# Minibinder variants against ribosomal protein uL23

A phenylalanine at the end of a helix marks this site on large ribosomal subunit protein uL23, offering a binder both an aromatic ring and backbone groups for hydrogen bonding.

Target sequence: MSAVNAQTKYDEGRLMQVLVAPIVSEKATMIAEKSNSVTFKVLQDATKYEIKAAVELMFKVNVKAVAVLNIKGKTKRFGKSVGRRDNLRKAYVTLQAGQELNLGGESA

Starting minibinder, 86 residues: PSPRELRRTARRYRRIARRLKRILKRYGSKFTEQERKRIENFADILERFAEKLEKGEGGPPVDRAIKFMDWLYRELLKLIRRRINQ

Modelled complex:
């Protein structure tokens, strides 16, 4: 029940932290133009509901769909020793028709 | 980040929020309704985030959120400058 109506399920402070960074790449730009979708790096434990709510909170837009993908962190070398980078959780956020985020700021 | 650093960031975000609201009052007609709502919403978010920072709610997720808020502000400023100067 709460998951279907999510305005009381999650803490606003949590939602402010869910979106970590935009992902800007040639592929992400083409996806944005083609399907009105924006790509973000998100917290490892963020659910689709949290991501939808976070985008709607932060940008004042309506979200149609969210797809998530986990990308395993690469092993890094520091001389002889080995470490790991953090895993990446990626979200593809599709906006409702007529909505956009105006990311990039260079449209003419 | 130390509690002192978080309070300093919170004061900065409160100043930014006030500036954005003044921009809306002075230049509101330069923006579309959606743009005005976005600017006002972001100002409100910064004020609420500043409250969280003042309570000492820090850690790595908070550091990342600060970077994201700063990036959003820079993008919003590009829009604002375009509308005011054009």
């Amino acid at each position: 029940m709460s998951a279907v109506n999510a305005q009381t399920k999650y803490d606003e402070g949590r939602l402010m932290q869910v979106l970590v960074a935009p992902i800007v790449s040639e592929k992400a730009t083409m996806i944005a133009e083609k399907s009105n979708s924006v790509t973000f790096k998100v917290l490892q434990d963020a659910t689709k509901y949290e991501i939808k709510a976070a985008v709607e909170l932060m940008f004042k837009v309506n979200v149609k769909a969210v797809a998530v993908l986990n990308i395993k962190g690469k092993t890094k070398r520091f001389g002889k020793s080995v470490g790991r980078r953090d895993n990446l959780r990626k979200a593809y956020v599709t906006l409702q028709a007529g909505q956009e985020l105006n990311l990039g700021g260079e449209s003419a | 980040p130390s509690p002192r650093e978080l309070r300093r960031t919170a004061r900065r975000y409160r100043r930014i929020a006030r500036r954005l609201k003044r921009i809306l009052k002075r230049y509101g007609s330069k923006f579309t309704e959606q743009e005005r709502k976005r600017i006002e919403n972001f100002a409100d978010i910064l004020e609420r985030f500043a409250e969280k920072l003042e309570k000492g709610e820090g850690g790595p997720p908070v550091d990342r959120a600060i970077k994201f808020m700063d990036w959003l502000y820079r993008e919003l400023l590009k829009l604002i400058r375009r509308r005011i100067n054009q």

That target residue, Phe59, and the surface around it face helices 2 and 3 of the binder. All structures and binding changes here are computed, and none is measured in an experiment. Each mutant is made from and compared with the template, the best design so far.

## 1. K52S

Binder Lys52, on helix 2, forms a salt bridge with target Asp11 and rests against Gly13. With serine there, computed binding goes down sharply. The mutant cannot be placed reliably on the target, perhaps because serine has neither lysine's reach nor its charge.

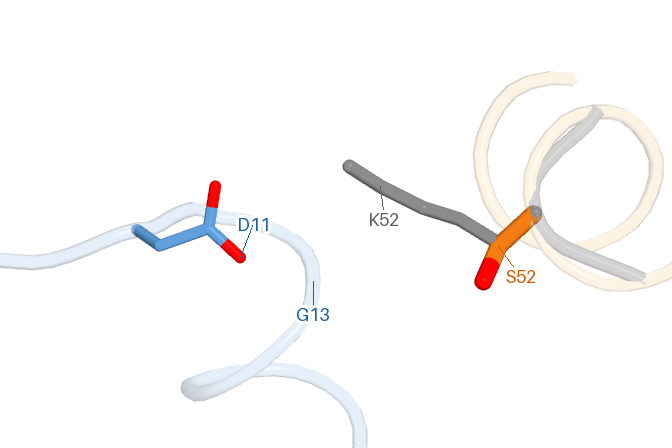
K52S overlaid on the template's pose near target Asp11 and Gly13, with the old side chain gray, the new one orange and target residues blue. Only one of the repeated predictions is pictured each time, with dashes for its possible hydrogen bonds; a bond that most other predictions lack is treated as absent in the text.

## 2. N41Q/R48L/R82L

Binder Asn41 hydrogen-bonds to the backbone of target Leu57 and touches Lys60. Binder Arg48 pairs with target Glu12, and binder Arg82 bonds to the target backbone at Gly105. Predicted binding is much weaker, and no dependable pose emerges. Lost polar contacts may be responsible, but the edits cannot be judged separately.

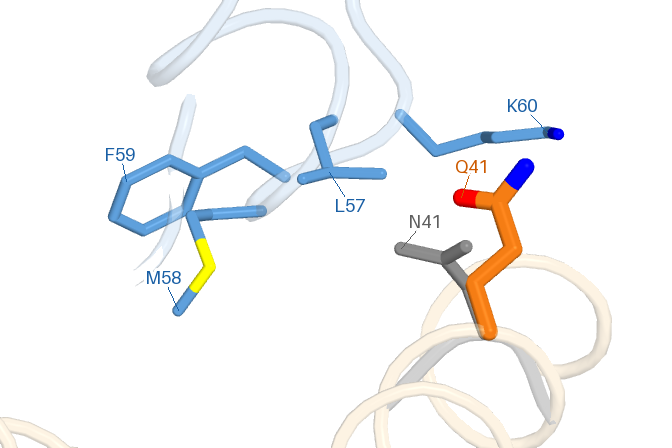
N41Q overlaid on the template's pose beside target Leu57, Met58, Phe59 and Lys60.

## 3. R38K/I45V/R64V

Binder Arg38 hydrogen-bonds to the target backbone at Phe59, Glu100 and Leu101. The binder's Ile45 meets target Met16, Leu57 and Met58, and its Arg64 meets target Val20. This mutant is predicted to bind more weakly. Its placement is uncertain, though shortening all these side chains could loosen the fit.

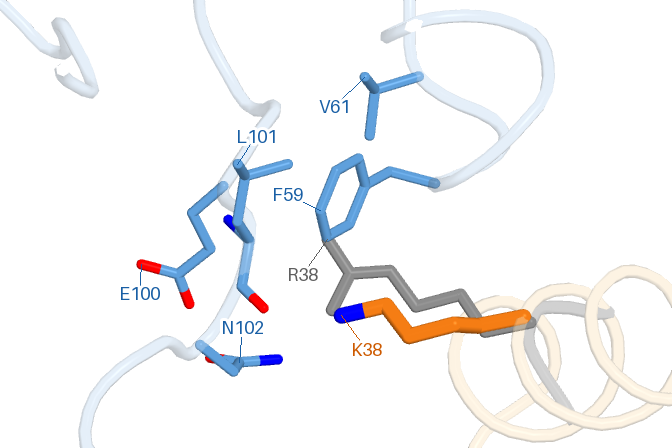
R38K overlaid on the template's pose near target Phe59, Glu100 and Leu101.

## 4. Q34T/F49V/F68L

Binder Gln34 grazes target Gln99 and Glu100, and binder Phe49 leans on target Met16. On helix 3, binder Phe68 sits among target Leu19, Val20, Ala21, Pro22, Phe40 and Met58. Computed binding drops steeply, leaving no trustworthy pose. The loss of aromatic bulk is a plausible cause, although no edit is isolated.

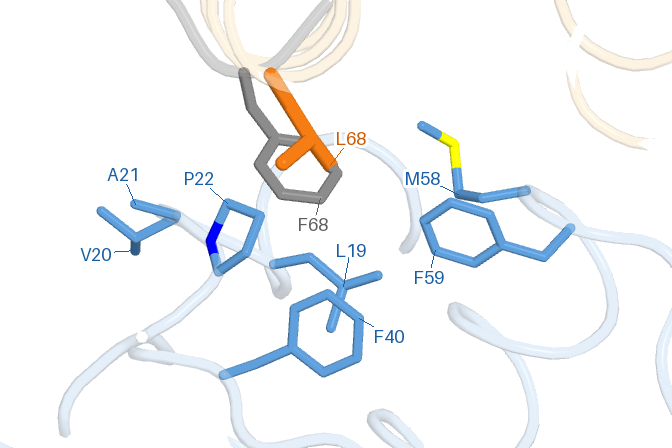
F68L among target Leu19, Pro22, Phe40, Met58 and Phe59.

## 5. R38Q

Binder Arg38, on helix 2, lies against target Glu100 and Leu101 and bonds to their backbone and that of Phe59. Predicted binding is stronger with glutamine, and this mutant becomes the template. Gln38 keeps the bonds to target Phe59 and Glu100 and adds one to Asn102, which binder Glu35 now touches too. An amide can both donate and accept hydrogen bonds, which may suit this loop.

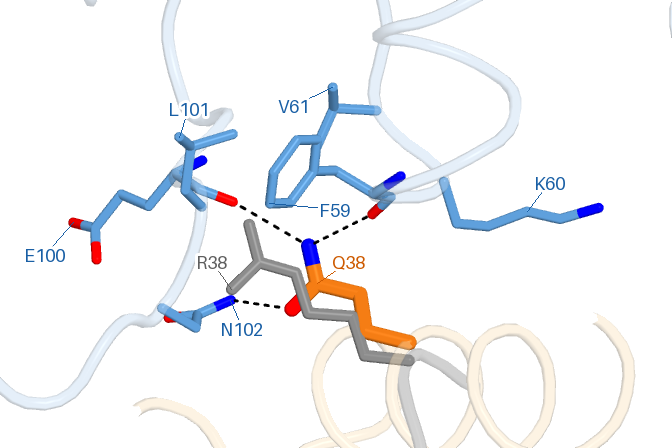
R38Q beside target Phe59, Glu100, Leu101 and Asn102.

## 6. L76Y

Binder Leu76, on helix 3, has no consistent contact with the target. Computed binding goes up with tyrosine, and the edit is carried forward. Tyr76 reaches target Leu103, so the longer side chain probably covers nonpolar loop surface that leucine misses.

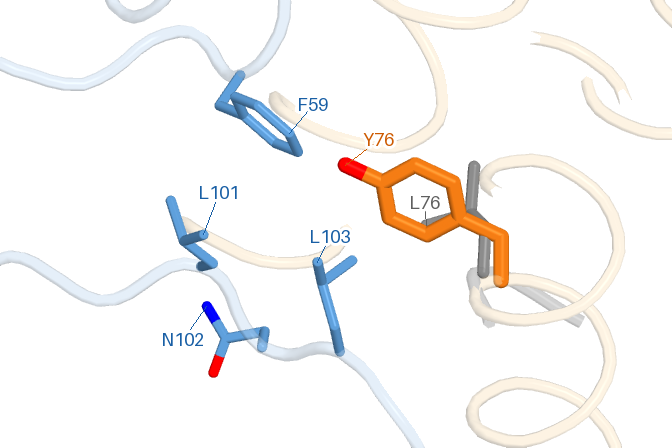
L76Y near target Phe59, Leu101, Asn102 and Leu103.

## 7. F68Y

In the template, binder Phe68 nestles among target Leu19, Val20, Ala21, Phe40, Met58 and Phe59. Adding a hydroxyl makes predicted binding much weaker. Tyr68 touches only target Leu19, Ala21 and Pro22. The hydrophobic pocket likely offers the hydroxyl no room or no partner, which would displace the ring.

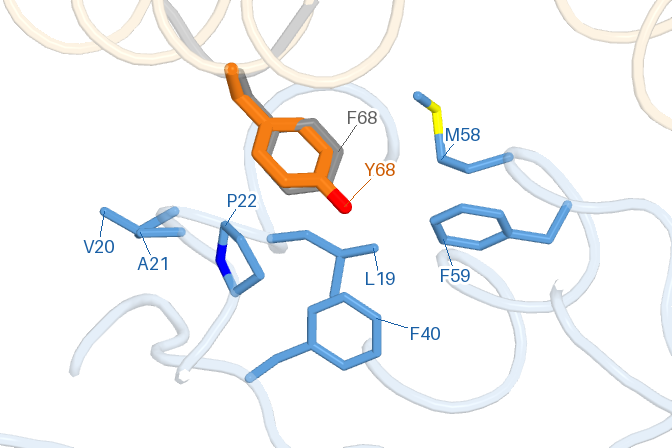
F68Y among target Leu19, Ala21, Pro22, Phe40, Met58 and Phe59.

## 8. I45Y

Binder Ile45, midway along helix 2, fits against target Met16, Leu57 and Met58. The tyrosine mutant is predicted to bind far more weakly. It finds no reliable position, possibly because the ring is too bulky for the space between the helices.

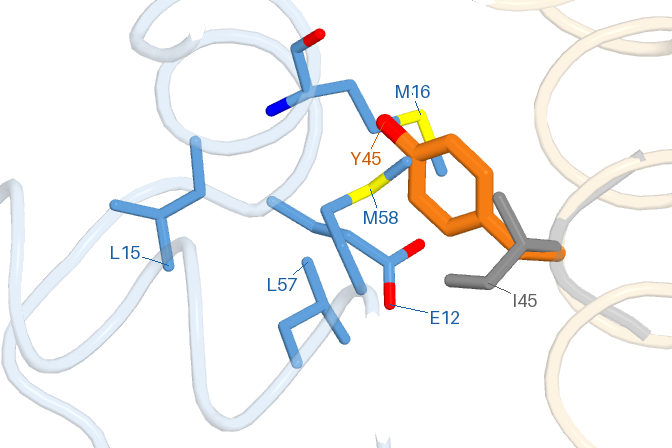
I45Y overlaid on the template's pose near target Met16, Leu57 and Met58.

## 9. R82K

Near the end of helix 3, binder Arg82 only brushes target Gly105 and Glu106. Computed binding is essentially unchanged with lysine, so the template stays. Lys82 hydrogen-bonds to the backbone of target Gly105, but a bond to this glycine-rich, probably mobile tail may be worth little.

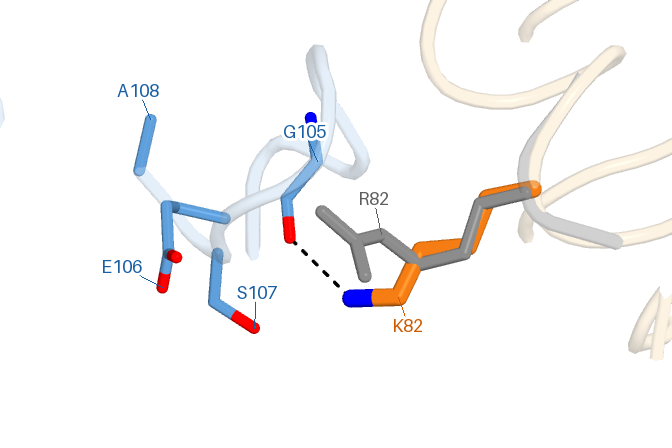
R82K beside target Gly105, Glu106, Ser107 and Ala108.

## 10. R48W/M69F/R82K

The binder's Arg48 forms a salt bridge with target Glu12, its Met69 touches target Met16 and Met58, and its Arg82 skims the target's tail. Predicted binding is weaker. Trp48 lies over target Glu12, Gly13 and Met16 with no charge to pair, Phe69 keeps only target Met58, and Lys82 touches target Gly105. Binder Ile45, Phe49 and Lys52 each lose packing, which suggests that the new rings disturb the seating of helix 2.

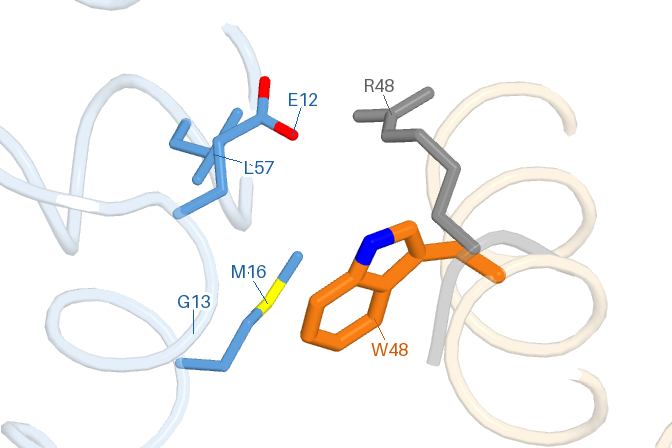
R48W near target Glu12, Gly13, Met16 and Leu57.

## 11. E35L/F49Q/E75D

Binder Glu35 touches target Asn102, and binder Phe49 touches target Met16. Binder Glu75 lies along target Leu103 and bonds to the Gly104 backbone. Computed binding goes down a long way. Leu35 has no stable contact, Gln49 and Asp75 scarcely reach the target, and binder Gln38 loses bonds to target Glu100 and Asn102. The hold on both helix and loop seems to suffer, with each edit's share unknown.

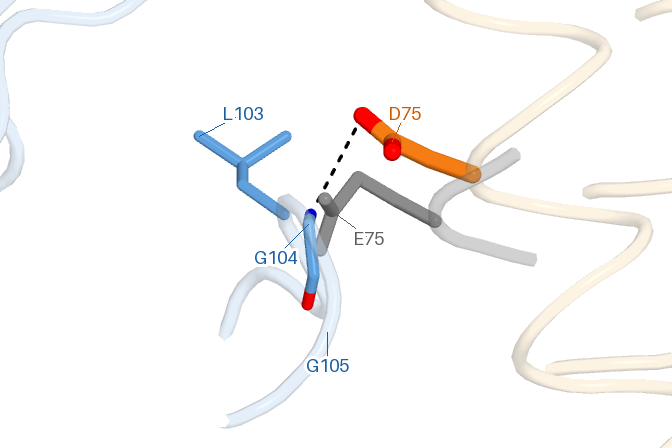
E75D beside target Leu103, Gly104 and Gly105.

## 12. K37V/G58L/R64P

Binder Lys37 on helix 2 and Gly58 in the following loop make no lasting target contact, while Arg64 on helix 3 grazes target Val20 and Leu43. The mutant is predicted to bind more tightly and becomes the template.

Val37 meets target Lys60, Leu58 covers target Gly13 and Gln17, and Pro64 rests on target Val20. The binder backbone at Gly59 and Pro61 also gains hydrogen bonds to target Gln17. Added packing and a better-ordered loop may both contribute, and the credit goes to the set.

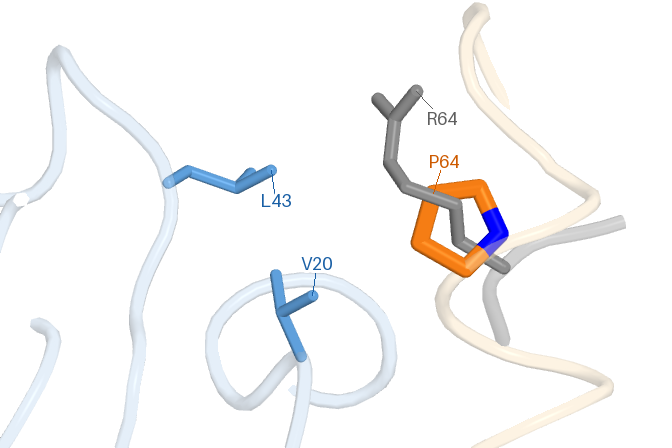
R64P near target Val20 and Leu43.

## 13. K78Y

Binder Lys78, on helix 3, touches target Gly104. Tyrosine leaves predicted binding about level and is not kept. The ring spreads over target Gly104, Gly105 and Glu106, while binder Glu75 loses a hydrogen bond to target Gly104. Gain and loss may cancel.

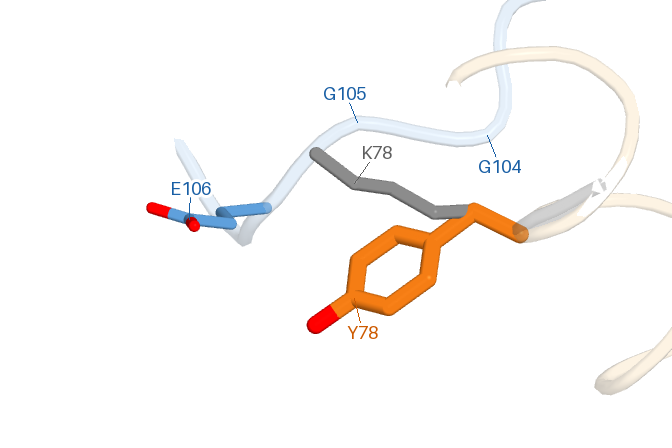
K78Y beside target Gly104, Gly105 and Glu106.

## 14. A65S/L72V/R82K

Along binder helix 3, Ala65 touches target Gln17, Leu72 touches target Phe59, and Arg82 bonds to the backbone of target Gly104. Computed binding hardly moves, and the template stands. Ser65 and Val72 keep the same partners, Lys82 bonds to target Gly105 instead, and binder Pro64 loses target Val20. These modest swaps appear to preserve most of the fit.

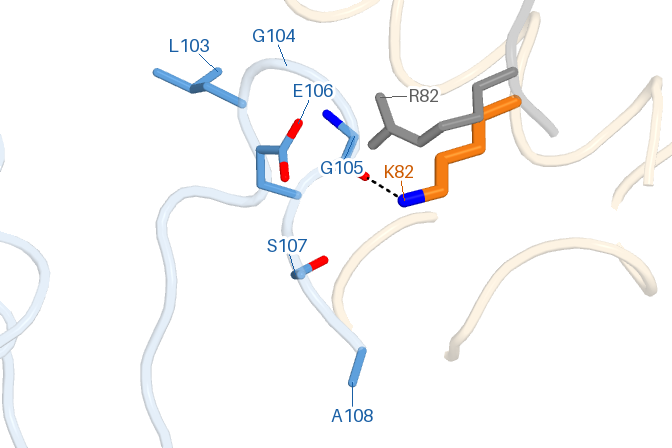
R82K along the target stretch from Leu103 to Ala108.

## 15. F49Y

Binder Phe49, on helix 2, leans on target Met16. The mutant is predicted to bind about as tightly as the template and is set aside. Tyr49 keeps that contact and hydrogen-bonds to target Gln17, while binder Lys78 and Arg82 lose contacts with target Gly104. The nearby polar partner may explain why a hydroxyl is tolerated here but not at binder position 68.

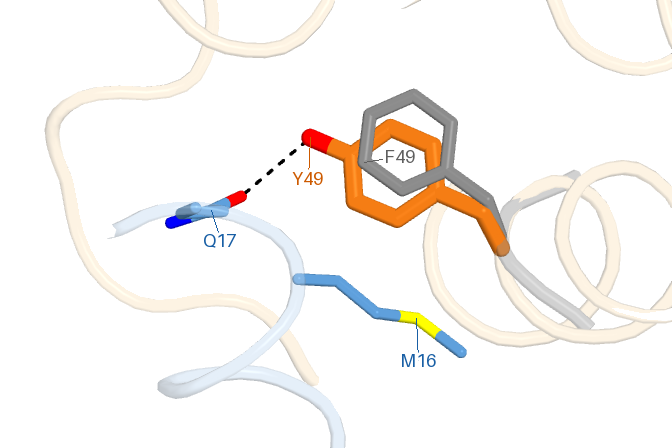
F49Y beside target Met16 and Gln17.

## 16. Q34N

Binder Gln34, early in helix 2, hydrogen-bonds to target Asn102 in this template. Predicted binding is much the same with asparagine, so glutamine stays. The shorter Asn34 only grazes target Glu100 and Asn102, suggesting that this peripheral bond contributes little.

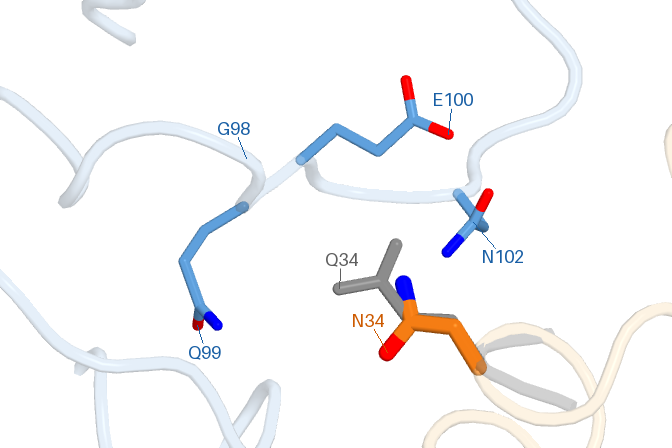
Q34N near target Gly98, Gln99, Glu100 and Asn102.

## 17. F49D/M69Y/W71V

In the binder, Phe49 touches target Met16, Met69 touches target Met58, and Trp71 spans target Pro22 and Leu103. Computed binding falls sharply. Asp49 has no stable contact, Tyr69 only skims target Met16 and Met58, and Val71 keeps target Pro22 alone. Binder Gln34 and Gln38 also lose bonds to target Asn102. Together the edits likely strip away too much hydrophobic packing.

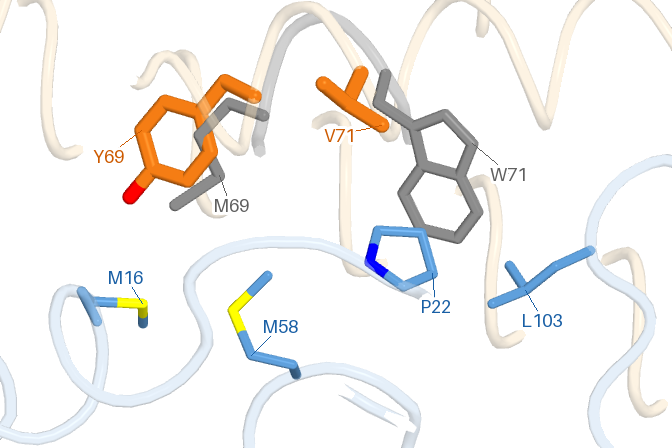
M69Y and W71V with target Met16, Pro22, Met58 and Leu103.

## 18. K78T

Binder Lys78 lies against target Gly104. Threonine makes no clear difference to predicted binding and is not adopted. Thr78 keeps the contact, and since tyrosine is also tolerated, side-chain size and charge seem to matter little here.

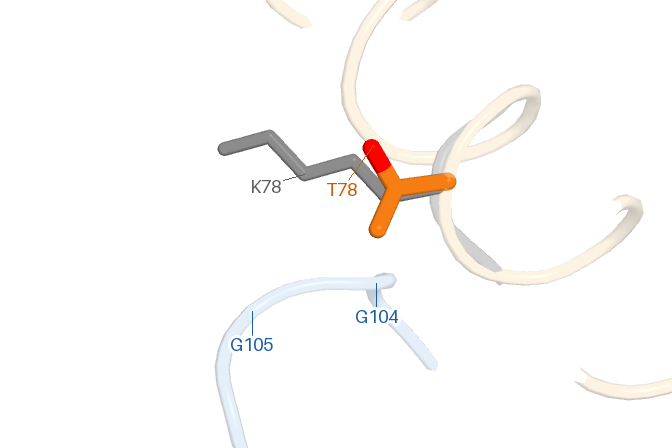
K78T beside target Gly104 and Gly105.

## 19. Q38L/L58Q/W71F

Binder Gln38 hydrogen-bonds to target Phe59, Glu100 and Asn102. The binder's Leu58 covers target Gly13 and Gln17, and its Trp71 bridges target Pro22 and Leu103. This mutant is predicted to bind much more weakly. Leu38 touches target Phe59 but has no side-chain group for hydrogen bonding, Gln58 hardly reaches target Gln17, and Phe71 loses target Leu103. Other contacts with target Asn102 and Gly104 vanish too, so the combined edits probably loosen the hold on that loop.

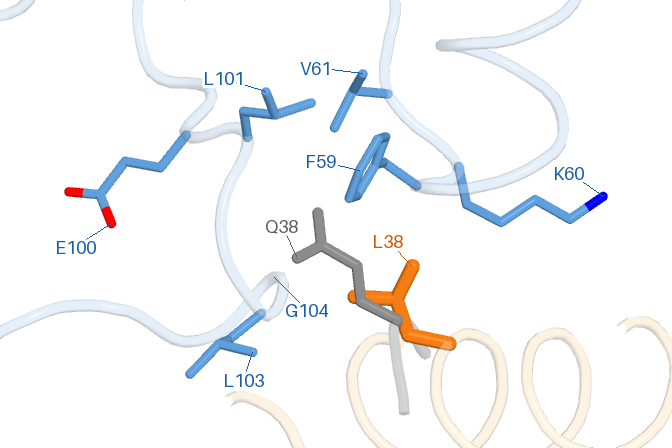
Q38L near target Phe59, Glu100, Leu101 and Leu103.

## The best design

The best design is mutant 12, which carries K37V/R38Q/G58L/R64P/L76Y. It is predicted to bind far more tightly than the start, and its interface is modelled with confidence.

Final sequence: PSPRELRRTARRYRRIARRLKRILKRYGSKFTEQERVQIENFADILERFAEKLEKGELGPPVDPAIKFMDWLYREYLKLIRRRINQ

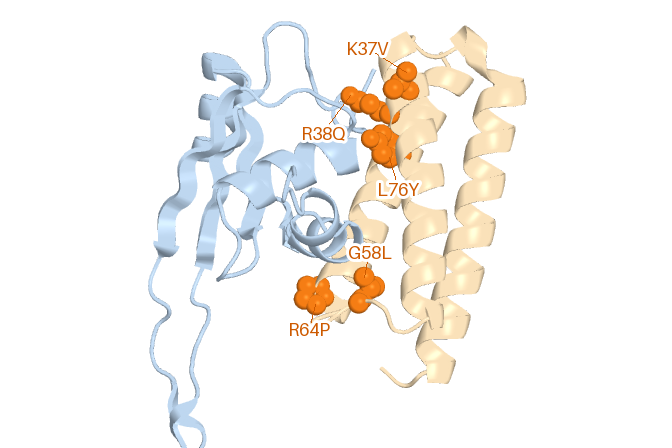
The final complex, with the target pale blue, the binder pale orange and side chains that differ from the start as orange spheres.

## What uL23 wants from a binder

The predictions favor a closely fitted hydrophobic center: phenylalanine at binder position 68 in the pocket around target Phe40, Met58 and Phe59, and isoleucine at 45 against target Met16, Leu57 and Met58. On the flanks they favor binder Lys52 by the target helix at Glu12 and Gly13, binder Gln38 bonding to the loop around target Asn102, and binder Tyr76 on target Leu103.

Less directly, combined edits support an aromatic ring at binder position 49, tryptophan at 71, glutamate at 75, arginine at 48 opposite target Glu12, and the binder's Val37, Leu58 and Pro64 as a group. Binder positions 34, 78 and 82 tolerate the single swaps tried.

The clearest things to avoid in the binder are tyrosine at 45 or 68 and serine at 52. The predictions also disfavor combinations that shrink the interface aromatics or put leucine in place of hydrogen-bonding side chains.